# Antibody variants against the RNA-binding protein YhbY

The methionine at the very start of the target chain was the most distinctive residue of the site, lying in a loop beside a surface of helices and strands. The target was the ribosome assembly RNA-binding protein YhbY from Aeromonadales, and the binder was an antibody Fv. All structures and binding outcomes were computed, not measured, and may be mistaken.

Target sequence: MSLNSHQRQFLKAQAHSLKPVVLLGNDGLSESVLKEIDSSIEHHELIKIRVNAGEGRKDQALEAASKVNAELISLVGRVAVLFRQNKDGSRFILPR

Starting design: VH: QVQLQESGPGLVKPSETLSLTCTVSGFSITGYDWHWVRQAPGKGLEWLGVIKSNGNTEYNTPFTSRLTISVDTSKNQFSLKLSSVTAADTAVYYCARIQNGALDHWGQGTLVTVSS VL: EIVLTQSPDFQSVTPKEKVTITCRASQSVDWYLHWYQQKPDQSPKLLIKHASLSVSGIPSRFSGSGSGTDFTLTINSLEAEDAATYYCQQSDAYPFTFGQGTKLEIK

In silico complex, binder last:
Amino acid sequence: MSLNSHQRQFLKAQAHSLKPVVLLGNDGLSESVLKEIDSSIEHHELIKIRVNAGEGRKDQALEAASKVNAELISLVGRVAVLFRQNKDGSRFILPR
Amino acid sequence: QVQLQESGPGLVKPSETLSLTCTVSGFSITGYDWHWVRQAPGKGLEWLGVIKSNGNTEYNTPFTSRLTISVDTSKNQFSLKLSSVTAADTAVYYCARIQNGALDHWGQGTLVTVSS
Amino acid sequence: EIVLTQSPDFQSVTPKEKVTITCRASQSVDWYLHWYQQKPDQSPKLLIKHASLSVSGIPSRFSGSGSGTDFTLTINSLEAEDAATYYCQQSDAYPFTFGQGTKLEIK
Repeated sequence: MSLNSHQRQFLKAQAHSLKPVVLLGNDGLSESVLKEIDSSIEHHELIKIRVNAGEGRKDQALEAASKVNAELISLVGRVAVLFRQNKDGSRFILPR
Repeated sequence: QVQLQESGPGLVKPSETLSLTCTVSGFSITGYDWHWVRQAPGKGLEWLGVIKSNGNTEYNTPFTSRLTISVDTSKNQFSLKLSSVTAADTAVYYCARIQNGALDHWGQGTLVTVSS
Repeated sequence: EIVLTQSPDFQSVTPKEKVTITCRASQSVDWYLHWYQQKPDQSPKLLIKHASLSVSGIPSRFSGSGSGTDFTLTINSLEAEDAATYYCQQSDAYPFTFGQGTKLEIK
């Protein structure tokens, strides 16, 4: 799935009040962390995660999204918004 | 394994309609976005358009009046029609799948020549 | 629409040397910039996605960097098989667009 910038803005607005469901620790994107992210995004479709601080946080957020087949919607500070729409029974109706 | 294969006439007369089909195998076509890209001989890549999973289309600006992309779920195929062709439409045509904005799967390409 | 301008258009390079290809966008595309390799008579092949993210099956000598408007593809030690044309592509906004291409040849 590919999202345009209008759809990403919509999802950013929907994510505004969410709290991070996964906080990356010293081990970063371990297999257990990736399983936790995958389970959370399967259930919620739109989630926040907190990445490690530093210059590598963008690459880490993109890697997390890629590994769970999700899109990185935004990264503000250490908070990344990830989205993976369920094919059947999605909670989201995306704008044009 | 996802595979894409373009098919259609290799020769089209000027002013007629270019019609191509992309057959998708190893994967269901529904629920995904499907793209067409072309490349004129010796030239760069040109994005033509997409049919999105919701049925909406987006076309590159020069093609908005001539291009139709559609899907046939019963045959697991999507198609391109480009009307009123000229010699400038001679190109290799590729179908492609997108994954998170990147075109990660491409067909082999099919050359279409527009000539009298 | 977003115009992508690659530099250089053409480069003749000695094997084992480092090669740098740039792509400049007419407006920010954040990280929605991808790189492709195309050898003669072949379909394009995805090399790098989202400016810097590696793609399975692509040799580690290929890397990407940048965000916003300025992007770079680097081949750290050129191999003979890397002779090809390279394209950047943005997916931030429709219409999706490609750069004009950079052709690499081996001396």

Binder residues are marked HC (heavy chain) or LC (light chain) and numbered sequentially along each chain, not by an antibody numbering scheme.

## 1. LC p.Ala93Asp

LC p.Ala93Asp placed an acid in CDR-L3. The starting design had no reliable placement on the target, so the alanine had no assignable contacts. Should the binder carry this mutation, the prediction ran, its affinity would rise.

The complex now took a defined pose, with LC Asp93 grazing target Asn4 and Ser5. A polar side chain may have suited these polar neighbours, although such faint contact hardly explained the gain. The mutation was carried forward.

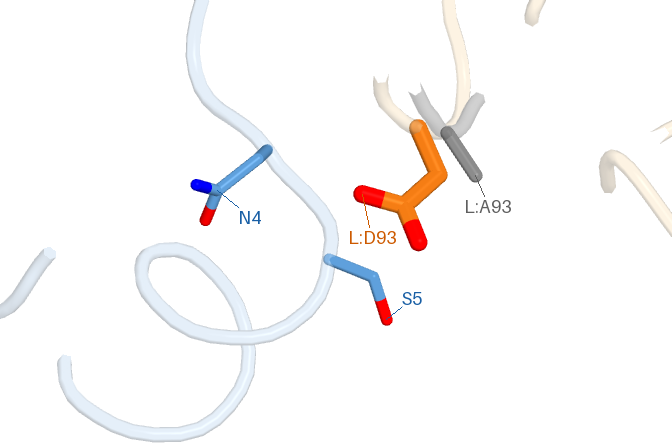
LC p.Ala93Asp is shown with the old side chain in gray, the new one in orange, and target Asn4 and Ser5 in blue. The close-ups each come from a single predicted structure, whose polar contacts are dashed; only those that persist from model to model count as bonds in the text.

## 2. LC p.Asp93Gly

LC p.Asp93Gly removed the side chain that had brushed target Asn4 and Ser5. The computed call was worse.

This mutant could not be placed reliably. Since alanine had also left the pose unresolved, the aspartate probably supplied something that the smallest residues lacked. LC Asp93 stayed.

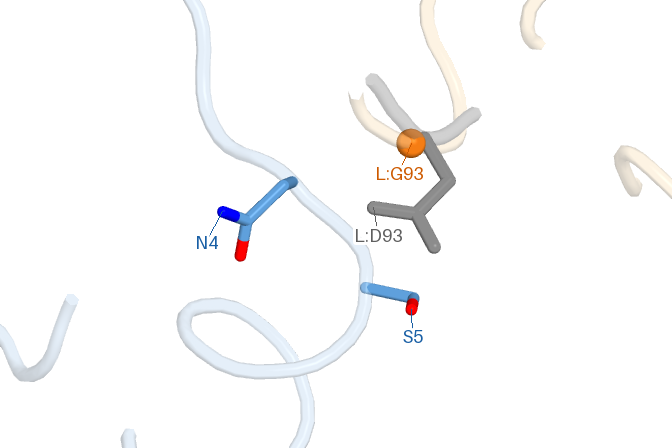
LC p.Asp93Gly is shown beside target Asn4 and Ser5.

## 3. LC p.Ser52Asn

LC p.Ser52Asn replaced a CDR-L2 serine that hydrogen-bonded to Asp59 in a target helix. The mutant was logged with a prediction of tighter binding than the best design so far.

LC Asn52 bonded to target Lys58 instead. Elsewhere, the HC Gly31 backbone bonded to target Asn69, HC Tyr32 rested against that same residue, and HC Lys52 met target Met1. HC Ile98 lost its packing against target Ser2, HC Gln99 its bond to target Asn69, and HC Asn100 its backbone bond to target Met1. The gain may have come from this wider rearrangement as much as from the amide itself. The mutation was kept.

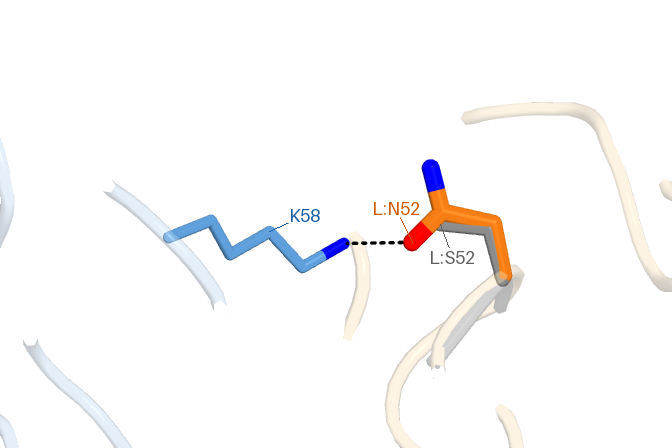
LC p.Ser52Asn is shown with target Lys58, the old binder laid onto the new pose.

## 4. HC p.Ile98Asp

HC p.Ile98Asp put a charge in place of a CDR-H3 isoleucine that only skimmed target Ser2. Carrying it, the modelled complex appeared far less stable than that of the best design so far.

HC Asp98 and the HC Gly101 backbone hydrogen-bonded to target Ser2, and LC Tyr32 bonded to the backbone of target Leu72. However, HC Asp33 lost its bond to target Ser2, HC Gln99 left target Ser66, and HC Asn100 released the backbone of target Ala70. In this setting, the new bonds perhaps failed to repay those losses and the cost of stripping water from a carboxylate. The mutant was set aside.

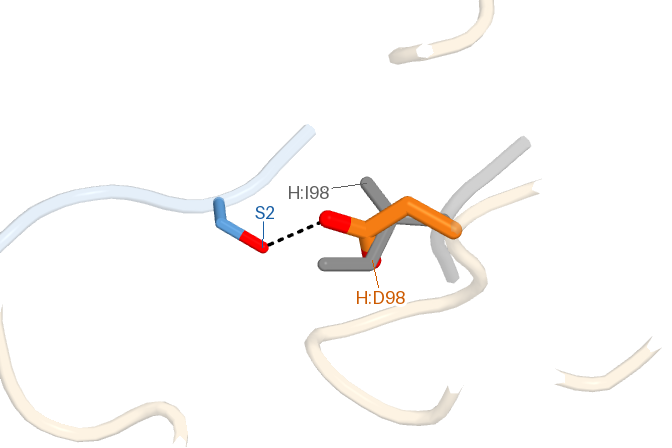
HC p.Ile98Asp is shown next to target Ser2.

## 5. HC p.Asn56Tyr, HC p.Ile98Asp and LC p.Asn52Ser

This mutant combined HC p.Asn56Tyr, HC p.Ile98Asp and LC p.Asn52Ser. Beforehand, HC Asn56 in CDR-H2 had no consistent partner, HC Ile98 skimmed target Ser2, and LC Asn52 bonded to target Lys58. Due to the three mutations together, the predicted interaction was reinforced.

The pose shifted. HC Tyr56 lay against target Arg96, HC Asp98 hydrogen-bonded to target Ser2 and paired backbones with target Met1, and LC Ser52 bonded to target Asp59 again. HC Lys52 gained a bond to the target Ser2 backbone, HC Asn100 regained its backbone bond with target Met1, and LC Trp31 met target Ser74. HC Gly31 and HC Tyr32 left target Asn69, and HC Asp33 lost a bond to target Ser2, though it held that residue's backbone in the new pose.

The aspartate that had fared badly alone thus worked in different company, possibly because the shifted pose accommodated the target's N-terminus better. No single mutation could be credited, and all three were carried forward.

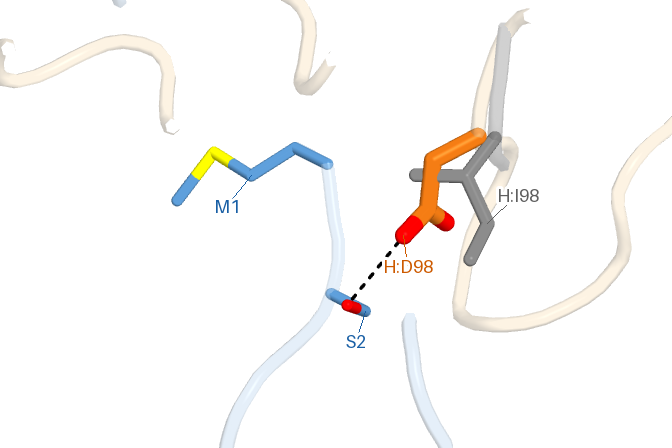
HC p.Ile98Asp is shown with target Met1 and Ser2, the old binder laid onto the new pose.

## 6. HC p.Asp98Tyr

HC p.Asp98Tyr substituted an aromatic ring for the aspartate that bonded to target Ser2 and the target Met1 backbone. It was a predicted loss for binding.

HC Tyr98 pressed against target Ser2 without those bonds. HC Asp33 gained a bond to target Ser2, and HC Lys52 and HC Asn54 met target Met1, but HC Lys52 and HC Asn100 lost their bonds to the target backbone. The ring seemed to trade well-directed hydrogen bonds for less useful packing. HC Asp98 was retained.

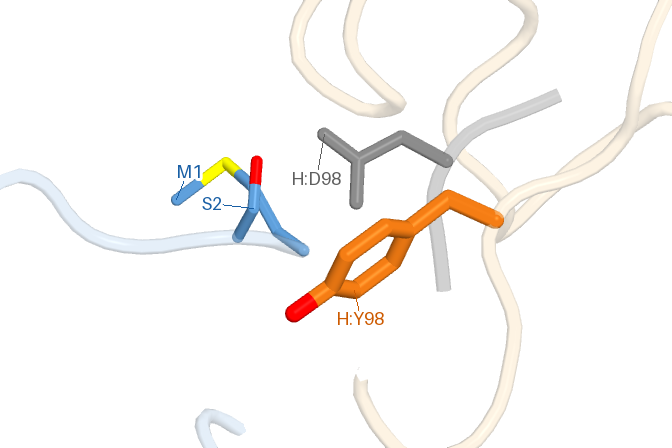
HC p.Asp98Tyr is shown beside target Met1 and Ser2.

## 7. HC p.Asp33Arg

HC p.Asp33Arg reversed the charge of a CDR-H1 residue that lay against target Met1 and hydrogen-bonded to the target Ser2 backbone. Should the binder carry it, affinity was expected to fall steeply.

No dependable pose emerged. Arginine is much longer than aspartate and its side chain donates hydrogen bonds rather than accepting them, so it probably could not receive the target's N-terminal backbone in the same way. The mutation was dropped.

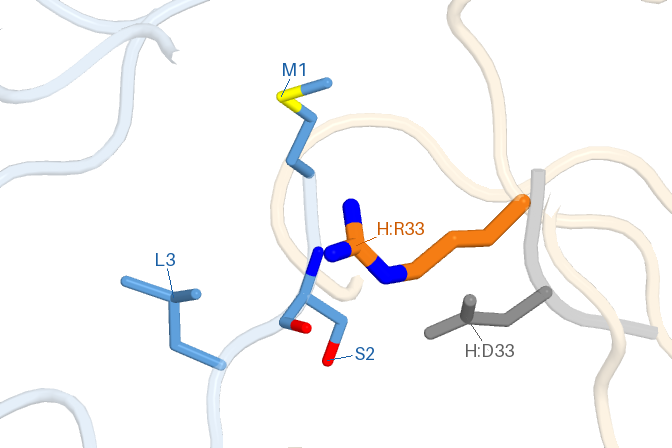
HC p.Asp33Arg is shown with target Met1, Ser2 and Leu3.

## 8. HC p.Asp33Ser, HC p.Asp98Tyr and HC p.Asn100Gln

HC p.Asp33Ser, HC p.Asp98Tyr and HC p.Asn100Gln came together. Both aspartates had engaged target Met1 and Ser2, while HC Asn100 in CDR-H3 had paired backbones with target Met1. The computed call was far worse.

The binding geometry became uncertain, leaving no contacts to interpret. Altering so much around the target's N-terminus plausibly dismantled its hydrogen-bond network. HC p.Asp98Tyr had already been unfavorable alone, but the shares of the other mutations could not be separated. None was kept.

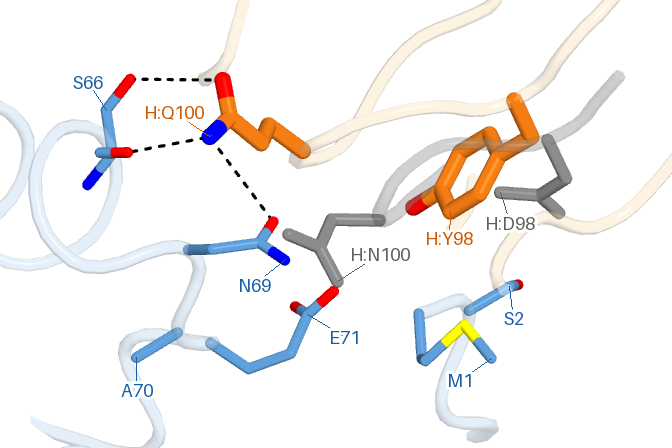
HC p.Asn100Gln and HC p.Asp98Tyr are shown with target Met1, Ser2, Ser66, Asn69, Ala70 and Glu71.

## 9. LC p.Ser52His

LC p.Ser52His exchanged the hydroxyl that bonded to target Asp59 for an imidazole ring. The logged prediction was a binder likely looser than the best design so far.

LC His52 still bonded to target Asp59, and no other contact changed, so the contacts did not explain the decline. LC Ser52 remained.

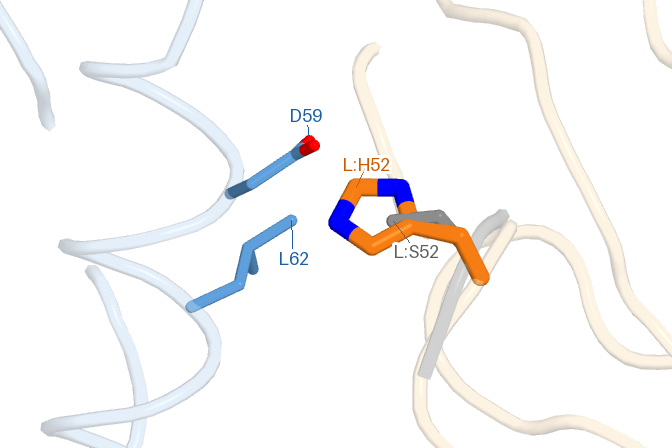
LC p.Ser52His is shown near target Asp59 and Leu62.

## 10. HC p.Asp33Thr, HC p.Tyr56Gln and LC p.Asp93His

This mutant carried HC p.Asp33Thr, HC p.Tyr56Gln and LC p.Asp93His. HC Asp33 had held target Met1 and Ser2, HC Tyr56 had rested on target Arg96, and LC Asp93 by now hydrogen-bonded to target Ser5. With these mutations, the modelled complex appeared much less stable than that of the best design so far.

No trustworthy placement was found. Single substitutions at HC Asp33 and LC Asp93 had each unsettled the pose before, making both suspects, but the cause was not isolated. All three mutations were discarded.

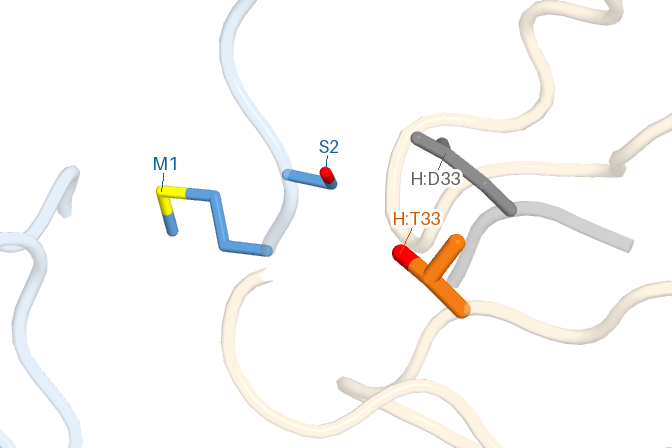
HC p.Asp33Thr is shown beside target Met1 and Ser2.

## 11. LC p.Tyr94Val

LC p.Tyr94Val shortened a CDR-L3 residue that leaned on target Asn4. The mutation left the predicted interaction essentially undisturbed.

LC Val94 made no lasting contact with the target, suggesting that the tyrosine's packing had contributed little. With no advantage to valine, LC Tyr94 stayed.

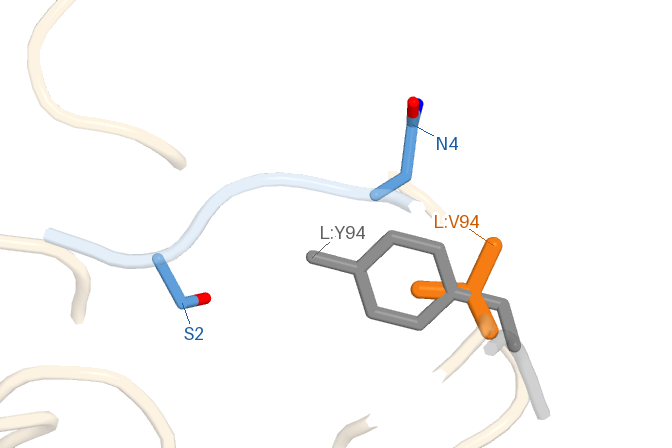
LC p.Tyr94Val is shown with target Ser2 and Asn4.

## 12. HC p.Asn100Val

HC p.Asn100Val changed the CDR-H3 residue whose backbone bonded to that of target Met1. It was a computed loss for binding.

HC Val100 sat against target Glu71, and the backbone bond disappeared. A side chain can influence a bond it does not make: valine branches close to the backbone and may have favored a different loop shape. HC Asn100 was kept.

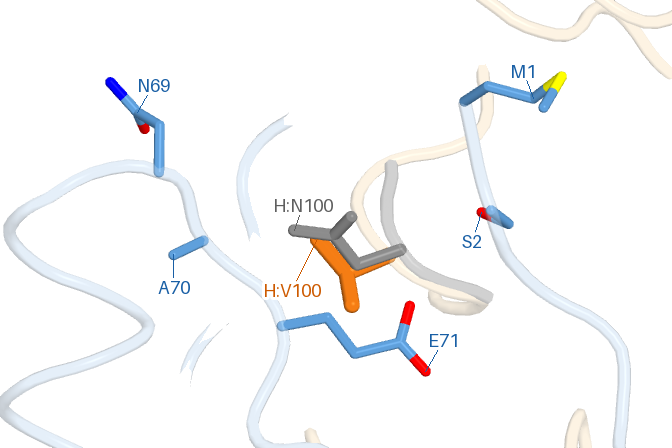
HC p.Asn100Val is shown among target Met1, Ser2, Asn69, Ala70 and Glu71.

## 13. HC p.Asp33Glu

HC p.Asp33Glu preserved the charge but added a methylene to the side chain that engaged target Met1 and the target Ser2 backbone. Were the binder to carry it, its predicted affinity would drop sharply.

HC Glu33 made only glancing contact with target Ser2. HC Lys52 and HC Asp98 lost their bonds to the target backbone, and LC Leu53 came away from target Glu63. Negative charge alone was evidently insufficient, and the position seemed to need aspartate's shorter reach. The mutation was not retained.

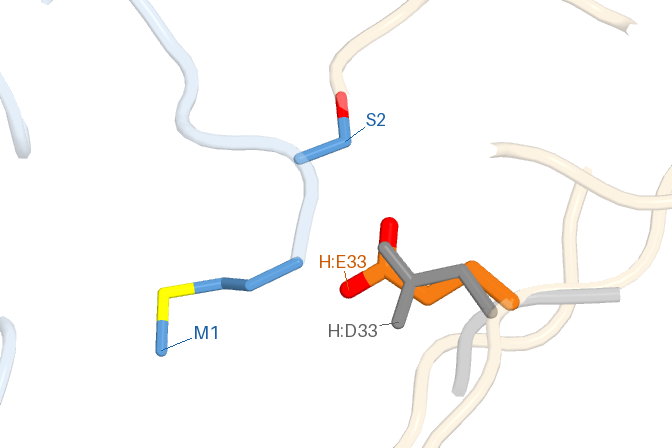
HC p.Asp33Glu is shown next to target Met1 and Ser2.

## 14. LC p.Phe96Trp

LC p.Phe96Trp enlarged a CDR-L3 aromatic residue that scarcely reached target Ser2. The computed call was better.

LC Trp96 settled against target Ser2 with no contacts lost elsewhere. The larger indole probably filled space that the phenyl ring had left open. The mutation was carried forward.

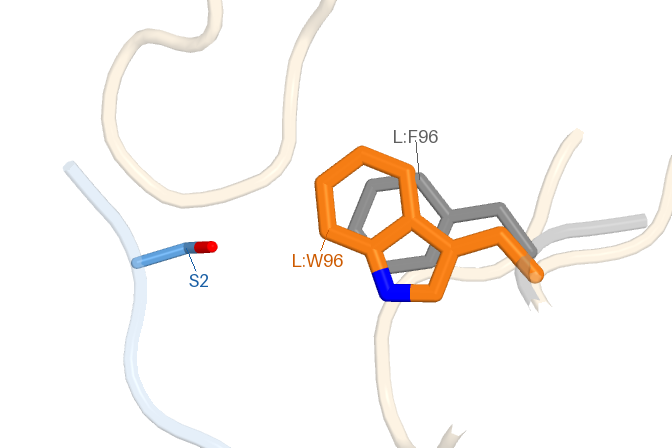
LC p.Phe96Trp is shown beside target Ser2.

## 15. HC p.Asp33Phe

HC p.Asp33Phe put a nonpolar ring where aspartate had touched target Met1 and bonded to the target Ser2 backbone. The prediction was logged as far looser binding than the best design so far.

The mutant had no well-defined pose. A phenyl ring could not reproduce the carboxylate's hydrogen bond and, like arginine and glutamate, was probably too large for the position. HC Asp33 stayed.

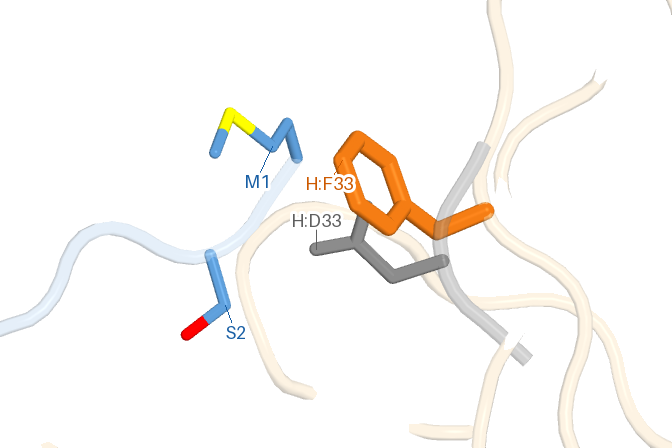
HC p.Asp33Phe is shown with target Met1 and Ser2.

## 16. HC p.Asn100Tyr

HC p.Asn100Tyr enlarged the residue that paired backbones with target Met1. Carrying it, the modelled complex appeared less stable than that of the best design so far.

HC Tyr100 kept that bond, spread across target Met1, Asn69, Ala70 and Glu71, and bonded to the target Asn69 backbone. LC Asp93 gained a bond to target Ser5, but LC Asp92 lost its backbone bond to that residue, and LC Leu53 left target Glu63. Richer local contact may have come at the expense of the light chain's fit. The mutation was dropped.

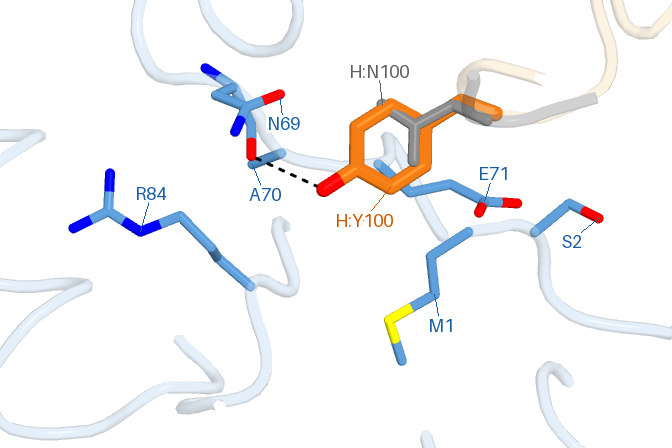
HC p.Asn100Tyr is shown among target Met1, Ser2, Asn69, Ala70, Glu71 and Arg84.

## The best design and what the target favored

Mutant 14 was the best overall, with far better predicted binding than the start. It carried HC p.Asn56Tyr, HC p.Ile98Asp, LC p.Ala93Asp and LC p.Phe96Trp, and its interface was modelled with confidence.

Final design: VH: QVQLQESGPGLVKPSETLSLTCTVSGFSITGYDWHWVRQAPGKGLEWLGVIKSNGYTEYNTPFTSRLTISVDTSKNQFSLKLSSVTAADTAVYYCARDQNGALDHWGQGTLVTVSS VL: EIVLTQSPDFQSVTPKEKVTITCRASQSVDWYLHWYQQKPDQSPKLLIKHASLSVSGIPSRFSGSGSGTDFTLTINSLEAEDAATYYCQQSDDYPWTFGQGTKLEIK

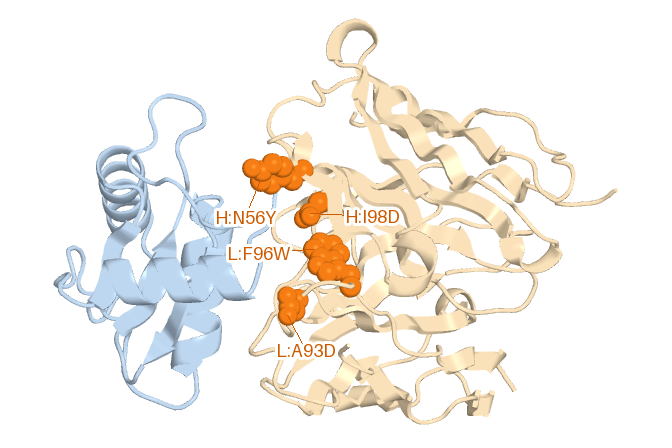
The whole final complex is shown with the target in pale blue, the binder in pale orange, and side chains that differ from the start as orange spheres.

Above all, the predictions favored a close polar fit around target Met1 and Ser2. HC Asp33, HC Lys52, HC Asp98 and HC Asn100 hydrogen-bonded to this segment, largely through its backbone, while the large ring of LC Trp96 lay alongside. The preferred side chains were aspartate at HC 33, asparagine at HC 100 and aspartate at HC 98, the last only in the company of HC Tyr56 and LC Ser52.

Farther out, the favored design placed LC Asp93 against target Ser5 and aromatic HC Tyr56 against target Arg96. LC 52 suited a small polar residue, serine or asparagine depending on context. Other contacts were never tested by mutation. LC Trp31 covered target Leu62, Leu72 and Ser74; LC Tyr32 engaged target Arg8, Glu71 and Leu72; and LC Asp92 formed a salt bridge with target Arg8. LC Leu53 met target Leu62 and Glu63, HC Gln99 bonded to target Asn69, and framework residues LC Gly66 and LC Ser67 bonded to target Lys58.

The predictions tolerated valine at LC 94. They argued against replacing HC Asp33, even with glutamate, and against tyrosine at HC 98, valine or tyrosine at HC 100, histidine at LC 52, and alanine or glycine at LC 93. Added bulk was favored where it left existing contacts intact, as at LC 96, and disfavored where it cost backbone hydrogen bonds.